User: The target is a carboxymuconolactone decarboxylase-like domain-containing protein from Pseudomonadota.

Target sequence: MTSHNIHPQKHLPDAIHYLQQVHQYIEQSTLIERSLYHLVLLRASQINQCAFCVKMHIAEALADGETQTRLDRLIVWQHCSDFSVQEKAAFAWVEALTTLQVQTDYEPLRVELLQYFSEAQISALTLLIGMINLWNRIGIAQH

Starting minibinder: MTEQEKLVEVYEEARRSDDPEKRKTAARLEKRFGIKGGVINESFFNKPGTMFLLAFDLRPYLDF

Predicted structure:
Amino acid sequence: MTSHNIHPQKHLPDAIHYLQQVHQYIEQSTLIERSLYHLVLLRASQINQCAFCVKMHIAEALADGETQTRLDRLIVWQHCSDFSVQEKAAFAWVEALTTLQVQTDYEPLRVELLQYFSEAQISALTLLIGMINLWNRIGIAQH
Amino acid sequence: MTEQEKLVEVYEEARRSDDPEKRKTAARLEKRFGIKGGVINESFFNKPGTMFLLAFDLRPYLDF
Repeated sequence: MTSHNIHPQKHLPDAIHYLQQVHQYIEQSTLIERSLYHLVLLRASQINQCAFCVKMHIAEALADGETQTRLDRLIVWQHCSDFSVQEKAAFAWVEALTTLQVQTDYEPLRVELLQYFSEAQISALTLLIGMINLWNRIGIAQH
Repeated sequence: MTEQEKLVEVYEEARRSDDPEKRKTAARLEKRFGIKGGVINESFFNKPGTMFLLAFDLRPYLDF
């Protein structure tokens, strides 16, 4: 019986600490509304299939007042009315920046985001998406 | 038991563990999150993202 779980936080703790500080900076900026923050992290984690991340982001969202109904339907956000047009614009950005398909045209997505968000808010959203994709990969790689 | 309560239990066990790697993990968490006297109170989780970031450090000792 062998399991080769490798934990970067054990071996490179300062690097993990710097990444946590960047994450906390984005959160503390308050450029992203709290409900949207949790849903963005959860949706990216679902796409990347990080089981640990999905569990934690669901728990955090519920603790912060999100409904189970919206969480259950996030995986089909395109086809339900549970989410606002502003939220859907952000989810499309999560999809695009997580899947990174070579043919994706990002300009229409930015145009849609600018209908609802400032450049500073879109920048924070973009960094948050990059950050959760990083955490998803580290989380998956540990098991 | 809530996910927050589970995380507190794992931290408290790690802090008192005979395993020096668990004790090192707990000490690192205390420094990073400003945990005093080995006590995580309810207000600790009021900031979004705190549960996820704490759980990430404790990941080797979590069951999921």

Reply: All structures and effects here are a model's predictions, so real binding may differ.

User: What do F52L and A55L do in the binder's fourth helix?

Reply: Binder F52 rests against target C53, M56, H57 and W135, and A55 against target F52 and M56. The pair is predicted to impair binding. The mutant cannot be placed reliably; lost aromatic packing or crowding at position 55 could be responsible.

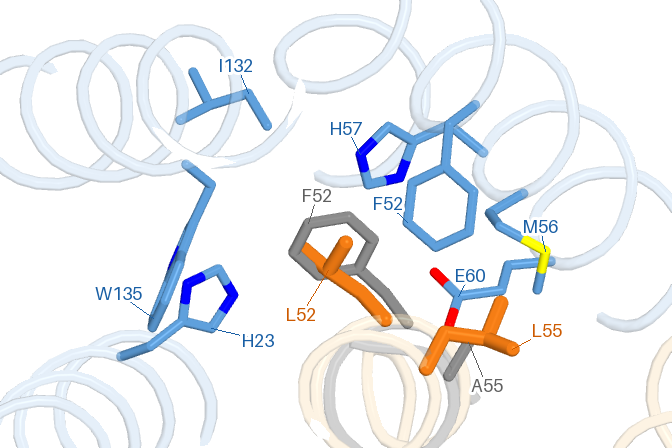
F52L and A55L near target M56 and W135, with old side chains gray, new ones orange and target residues blue. The close-ups each come from a single predicted structure, whose polar contacts are dashed; the text counts only contacts that most of the models share.

User: And T50E, F52G and F56L, in the same helix?

Reply: Alongside binder F52's packing, T50's backbone hydrogen-bonds to target E60, and F56 contacts target Q9, I16, W135 and I138. This is a predicted loss. No dependable pose emerges, plausibly because two rings that cover nonpolar surface are gone.

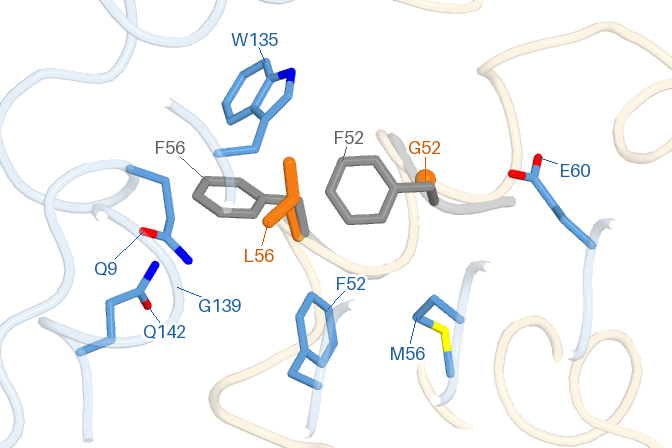
F56L and F52G overlaid on the earlier pose, near target Q9, M56 and W135.

User: What about F33Y in helix 2 with P48M in the loop before helix 4?

Reply: F33 grazes target Q20 and Q24, while P48 sits against target E27, R34 and Y37. Predicted binding is about the same. Y33 stays peripheral and M48 only brushes target E27, though new hydrogen bonds from binder R32 may compensate.

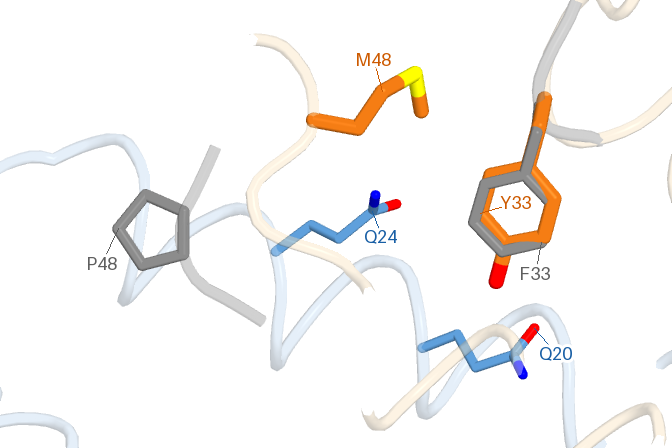
P48M and F33Y with target Q20 and Q24, the old binder overlaid on the new pose.

User: And P48I with D57L in helix 4?

Reply: P48 has that same packing, and D57 hydrogen-bonds to target Q20. Little change is expected. I48 keeps proline's partners and adds target H38, while L57 loses the bond, so the effects may be small or may cancel.

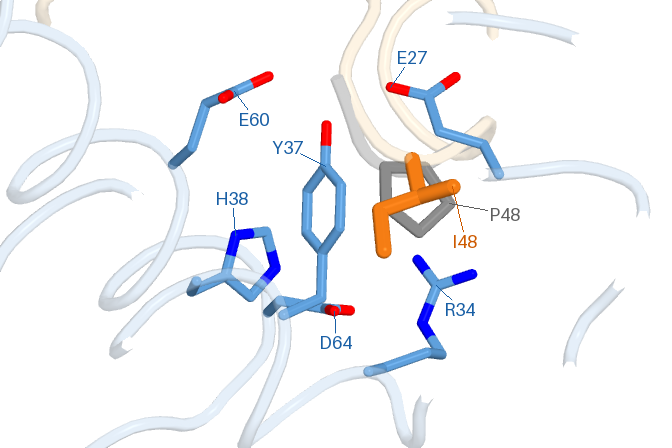
P48I among target E27, R34, Y37 and H38.

User: How does R32N in helix 2 fare with P48Y?

Reply: R32 lies against target P13 and H17, bonding to P13's backbone; P48 meets target E27, R34 and Y37. The prediction is essentially unchanged. N32 retains only H17 and Y48 makes glancing contact, suggesting neither original side chain is essential.

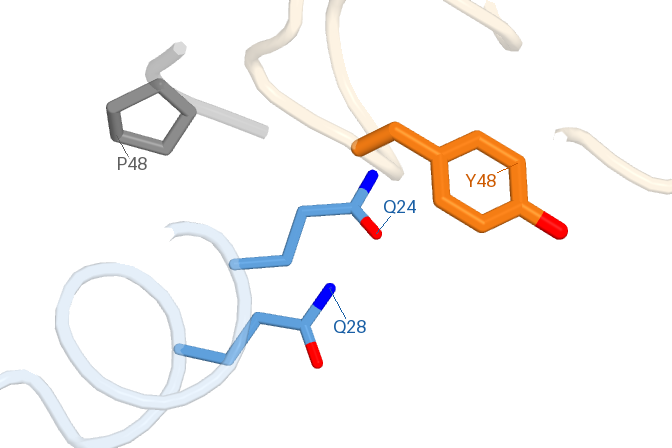
P48Y near target Q24 and Q28, the old binder overlaid on the new pose.

User: What about E21Y in helix 2 with D57S?

Reply: E21 touches target K10, and D57 bonds to target Q20. This mutant is expected to bind about as well as the start. Both contacts survive, with serine's hydroxyl apparently standing in for aspartate.

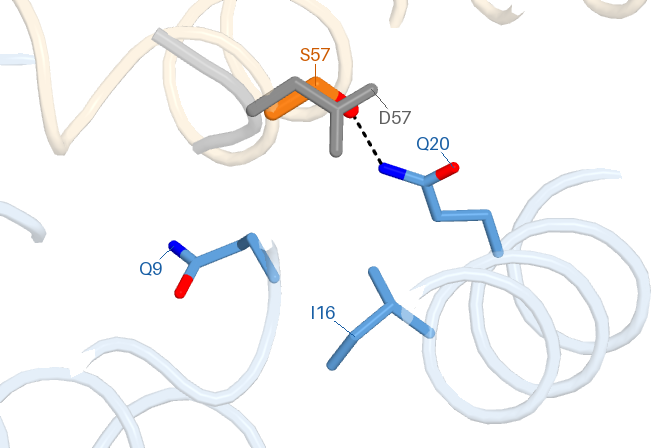
D57S beside target Q9, I16 and Q20.

User: And R32L with the loop replacement G49S?

Reply: R32 contacts target P13 and H17, while G49's backbone bonds to target E60. The pair is predicted to improve binding and becomes the reference, the design to beat. L32 lies along target H17, Q20 and Q24, and S49 hydrogen-bonds to target H23, Y37 and, through its backbone, E27. Leucine's packing and serine's anchoring hydroxyl may both contribute.

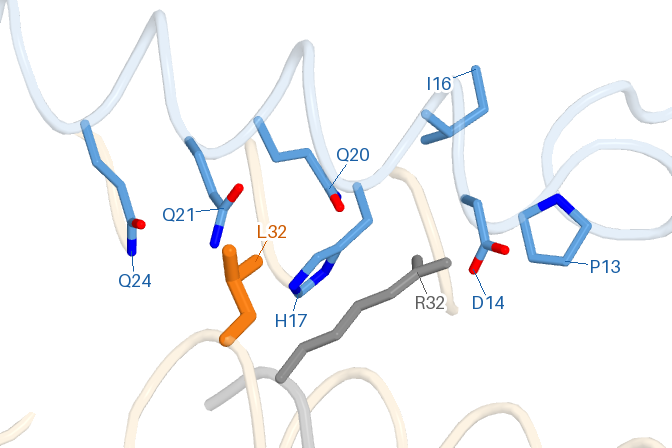
R32L beside target H17, Q20 and Q24.

User: What happens with S49G plus L53D in helix 4?

Reply: S49 makes those hydrogen bonds, and L53 leans on target Q20, H23 and Q24. A weaker binder is expected. G49 reverts to target E60, and although D53 bonds to target Q24, binder L32 loses contacts. Removing the hydroxyl and putting charge into a packed position could both be costly.

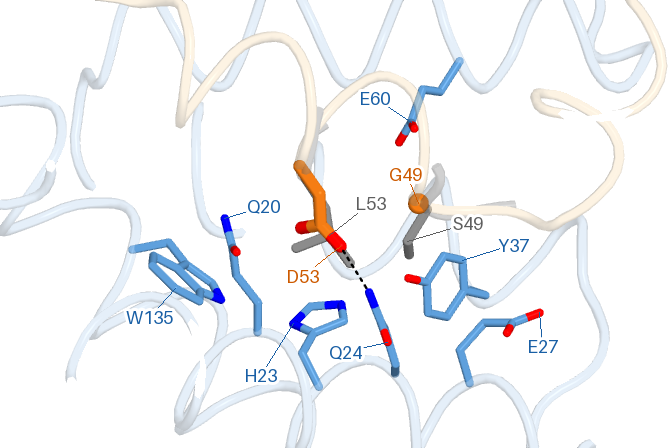
L53D and S49G near target Q20, H23, Q24 and Y37.

User: How about P48K, S49R, T50Y and M51Y, where the loop enters helix 4?

Reply: P48 and S49 engage the patch around target E27 and Y37, T50 skims target E60, and M51 covers target A59 and E60. Together the replacements are expected to hurt. The binder shifts, with Y50 taking the site around target W135 and Y51 moving to target Q20, H23 and Q24. This stretch probably cannot fit so much bulk in its original pose.

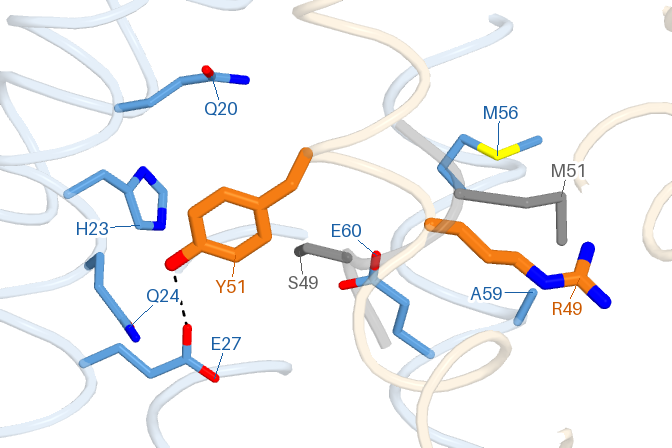
M51Y and S49R near target H23, Q24 and E60, the old binder overlaid on the new pose.

User: And K47R in the loop with T50A?

Reply: K47 rests on target E27, while T50 hardly reaches target E60. This is a predicted gain, and both carry forward. R47 and A50 make only light contact, and binder L32 adds target Q21; the contacts do not clearly explain the result.

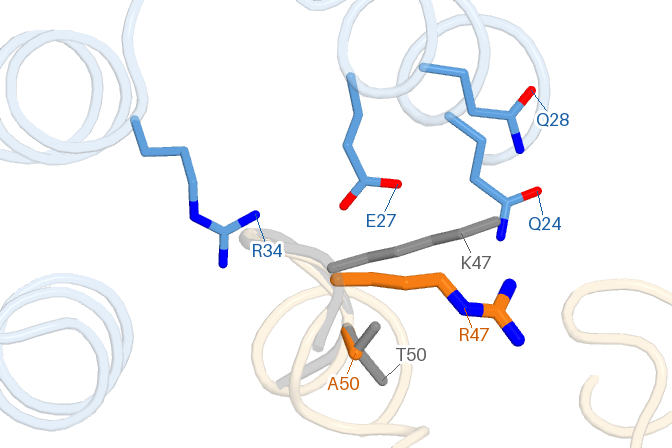
K47R and T50A with target Q24, E27 and R34.

User: What about K24A and K31E in helix 2, with F44V in helix 3?

Reply: K31 brushes target H17; the others have no consistent target contact. The mutant is expected to be a stronger binder and becomes the reference. The new residues remain peripheral, but binder R47 forms a salt bridge with target E27 and binder R28 reaches target H17, so the benefit may be indirect.

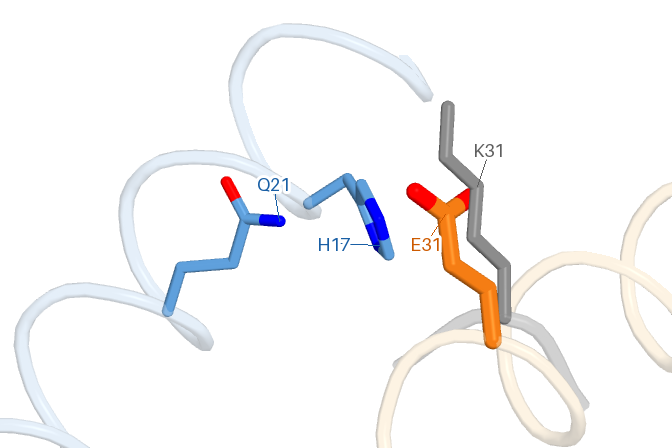
K31E near target H17 and Q21.

User: What does S49G do alongside R59L in helix 4?

Reply: S49 bonds to target H23, E27 and Y37. R59 lies against target F52 and hydrogen-bonds to target H143 and the G139 backbone. The predicted loss is large. L59 keeps some packing, but both sets of bonds vanish, suggesting that nonpolar contact cannot substitute for them.

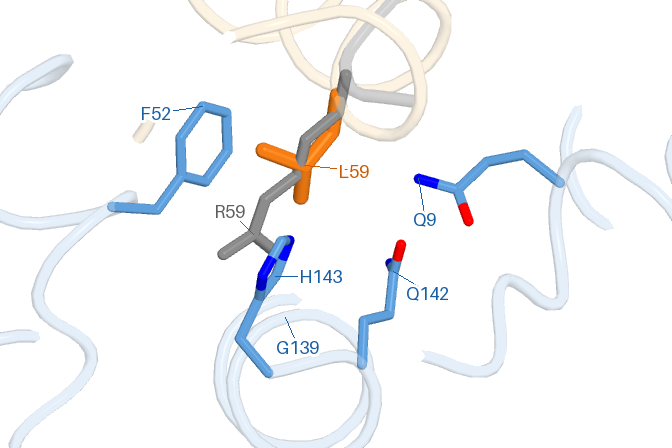
R59L beside target F52, G139 and H143.

User: And E31K, L32R, R47P and R59F together?

Reply: E31 grazes target H17 and Q21, L32 spans target H17, Q20, Q21 and Q24, R47 pairs with target E27, and R59 bonds to target G139 and H143. This is predicted to impair binding greatly. R32 keeps only H17, P47 loses the salt bridge, and F59 packs without hydrogen bonds. Any of these may contribute, though both mutants lacking R59 fare very poorly.

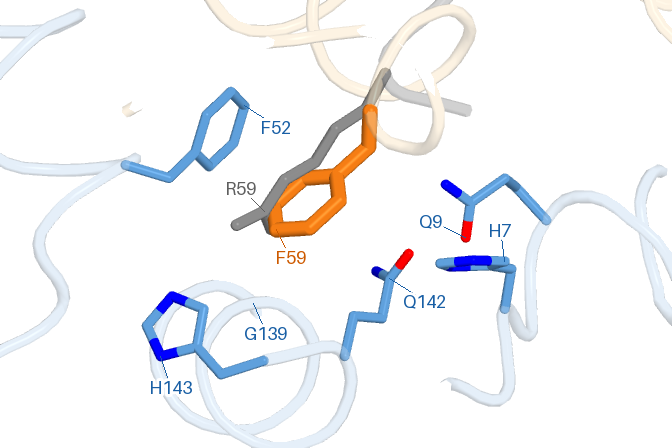
R59F near target F52, G139 and Q142.

User: What about E3V and R16N in helix 1, E42P in helix 3, and M51I?

Reply: E3 forms a salt bridge with target K55, M51 contacts target A59 and E60, and R16 and E42 have no lasting target partners. The set is expected to help and joins the reference. V3 and I51 both settle against target M56 and A59, a nonpolar patch that plausibly suits branched hydrophobic residues, although no replacement is isolated.

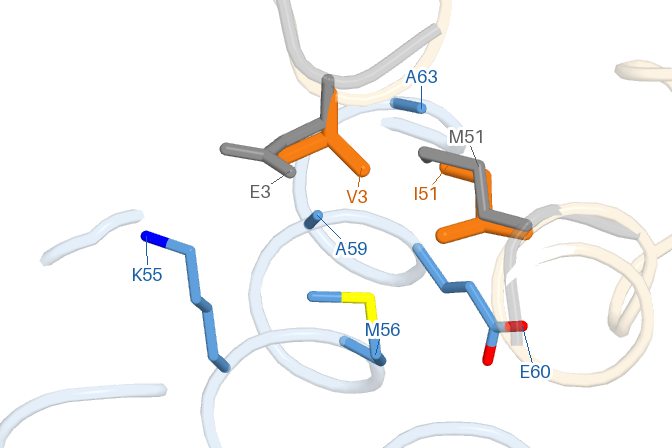
M51I and E3V around target K55, M56, A59 and E60.

User: And N46R in helix 3 with S49G?

Reply: N46's backbone bonds to target R34, and S49 to target H23, E27 and Y37. Weaker binding is predicted. R46 preserves its backbone bond while G49 makes only faint contact, pointing to serine's removal as the likelier cause.

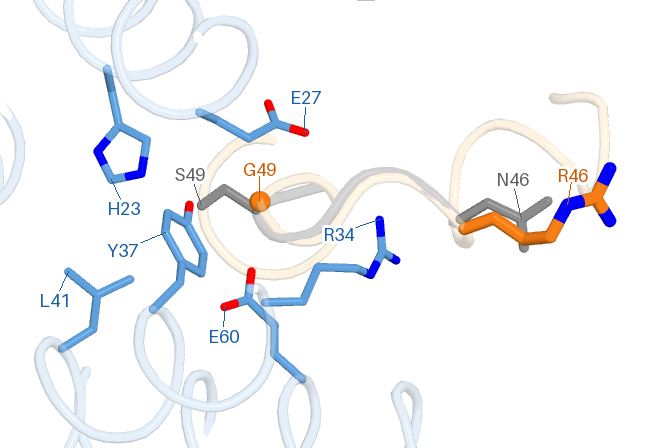
S49G and N46R near target H23, R34 and Y37.

User: How do F52L and D57S fare together?

Reply: Binder F52 fits against target C53, M56, H57 and W135, and D57 bonds to target Q20. A much weaker binder is expected. L52 retains only W135, S57 loses Q20, and binder S49 lets go of target H23 and Y37. Since D57S is tolerated in an earlier mutant, leucine's failure to fill the ring's space is the main suspect.

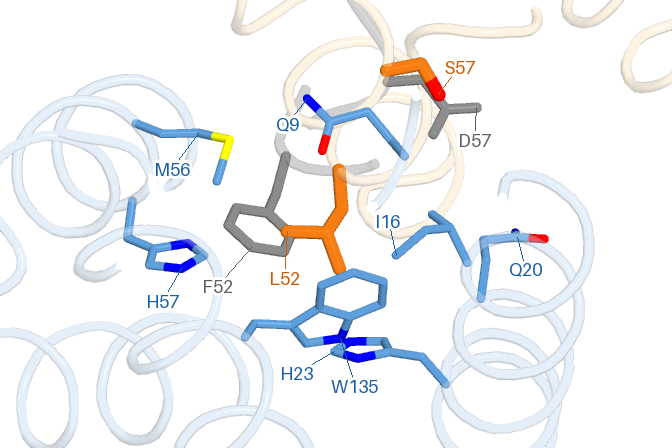
F52L and D57S with target Q20, M56, H57 and W135.

User: Which design is best overall?

Reply: The one combining E3V, R16N, K24A, K31E, R32L, E42P, F44V, K47R, G49S, T50A and M51I. It is predicted to bind far better than the start, with a confidently modelled interface.

Final sequence: MTVQEKLVEVYEEARNSDDPEKRATAARLEELFGIKGGVINPSVFNRPSAIFLLAFDLRPYLDF

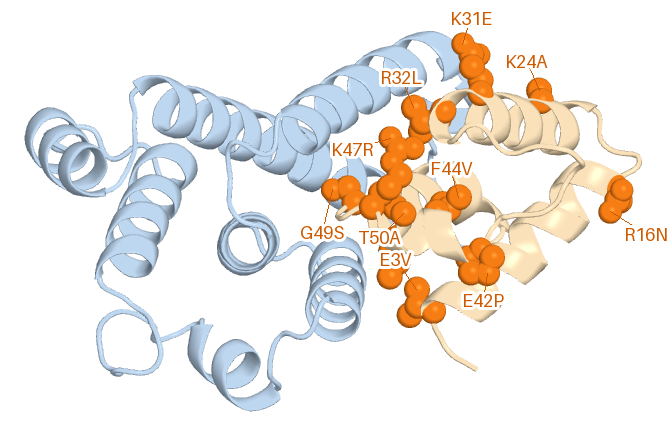
The final complex, with the target pale blue, the binder pale orange and side chains differing from the start as orange spheres.

User: What does this target want from a binder?

Reply: The predictions favor an interface centered on binder helix 4: aromatic F52 and F56 around target W135, hydrophobic L53 beside target H23, and R59 donating hydrogen bonds to target G139 and H143. In the binder's loop, they favor a small hydroxyl at 49 for target H23 and Y37, and arginine at 47 facing target E27. Aliphatic side chains appear to suit binder position 32, along target H17 to Q24, and positions 3 and 51, over target M56 and A59. Binder positions 48 and 57 look more tolerant.

They disfavor shrinking the binder's two key rings, removing S49 or R59, adding charge at 53, or crowding positions 48 to 51. Because every mutant combines replacements, each single-position preference remains an inference.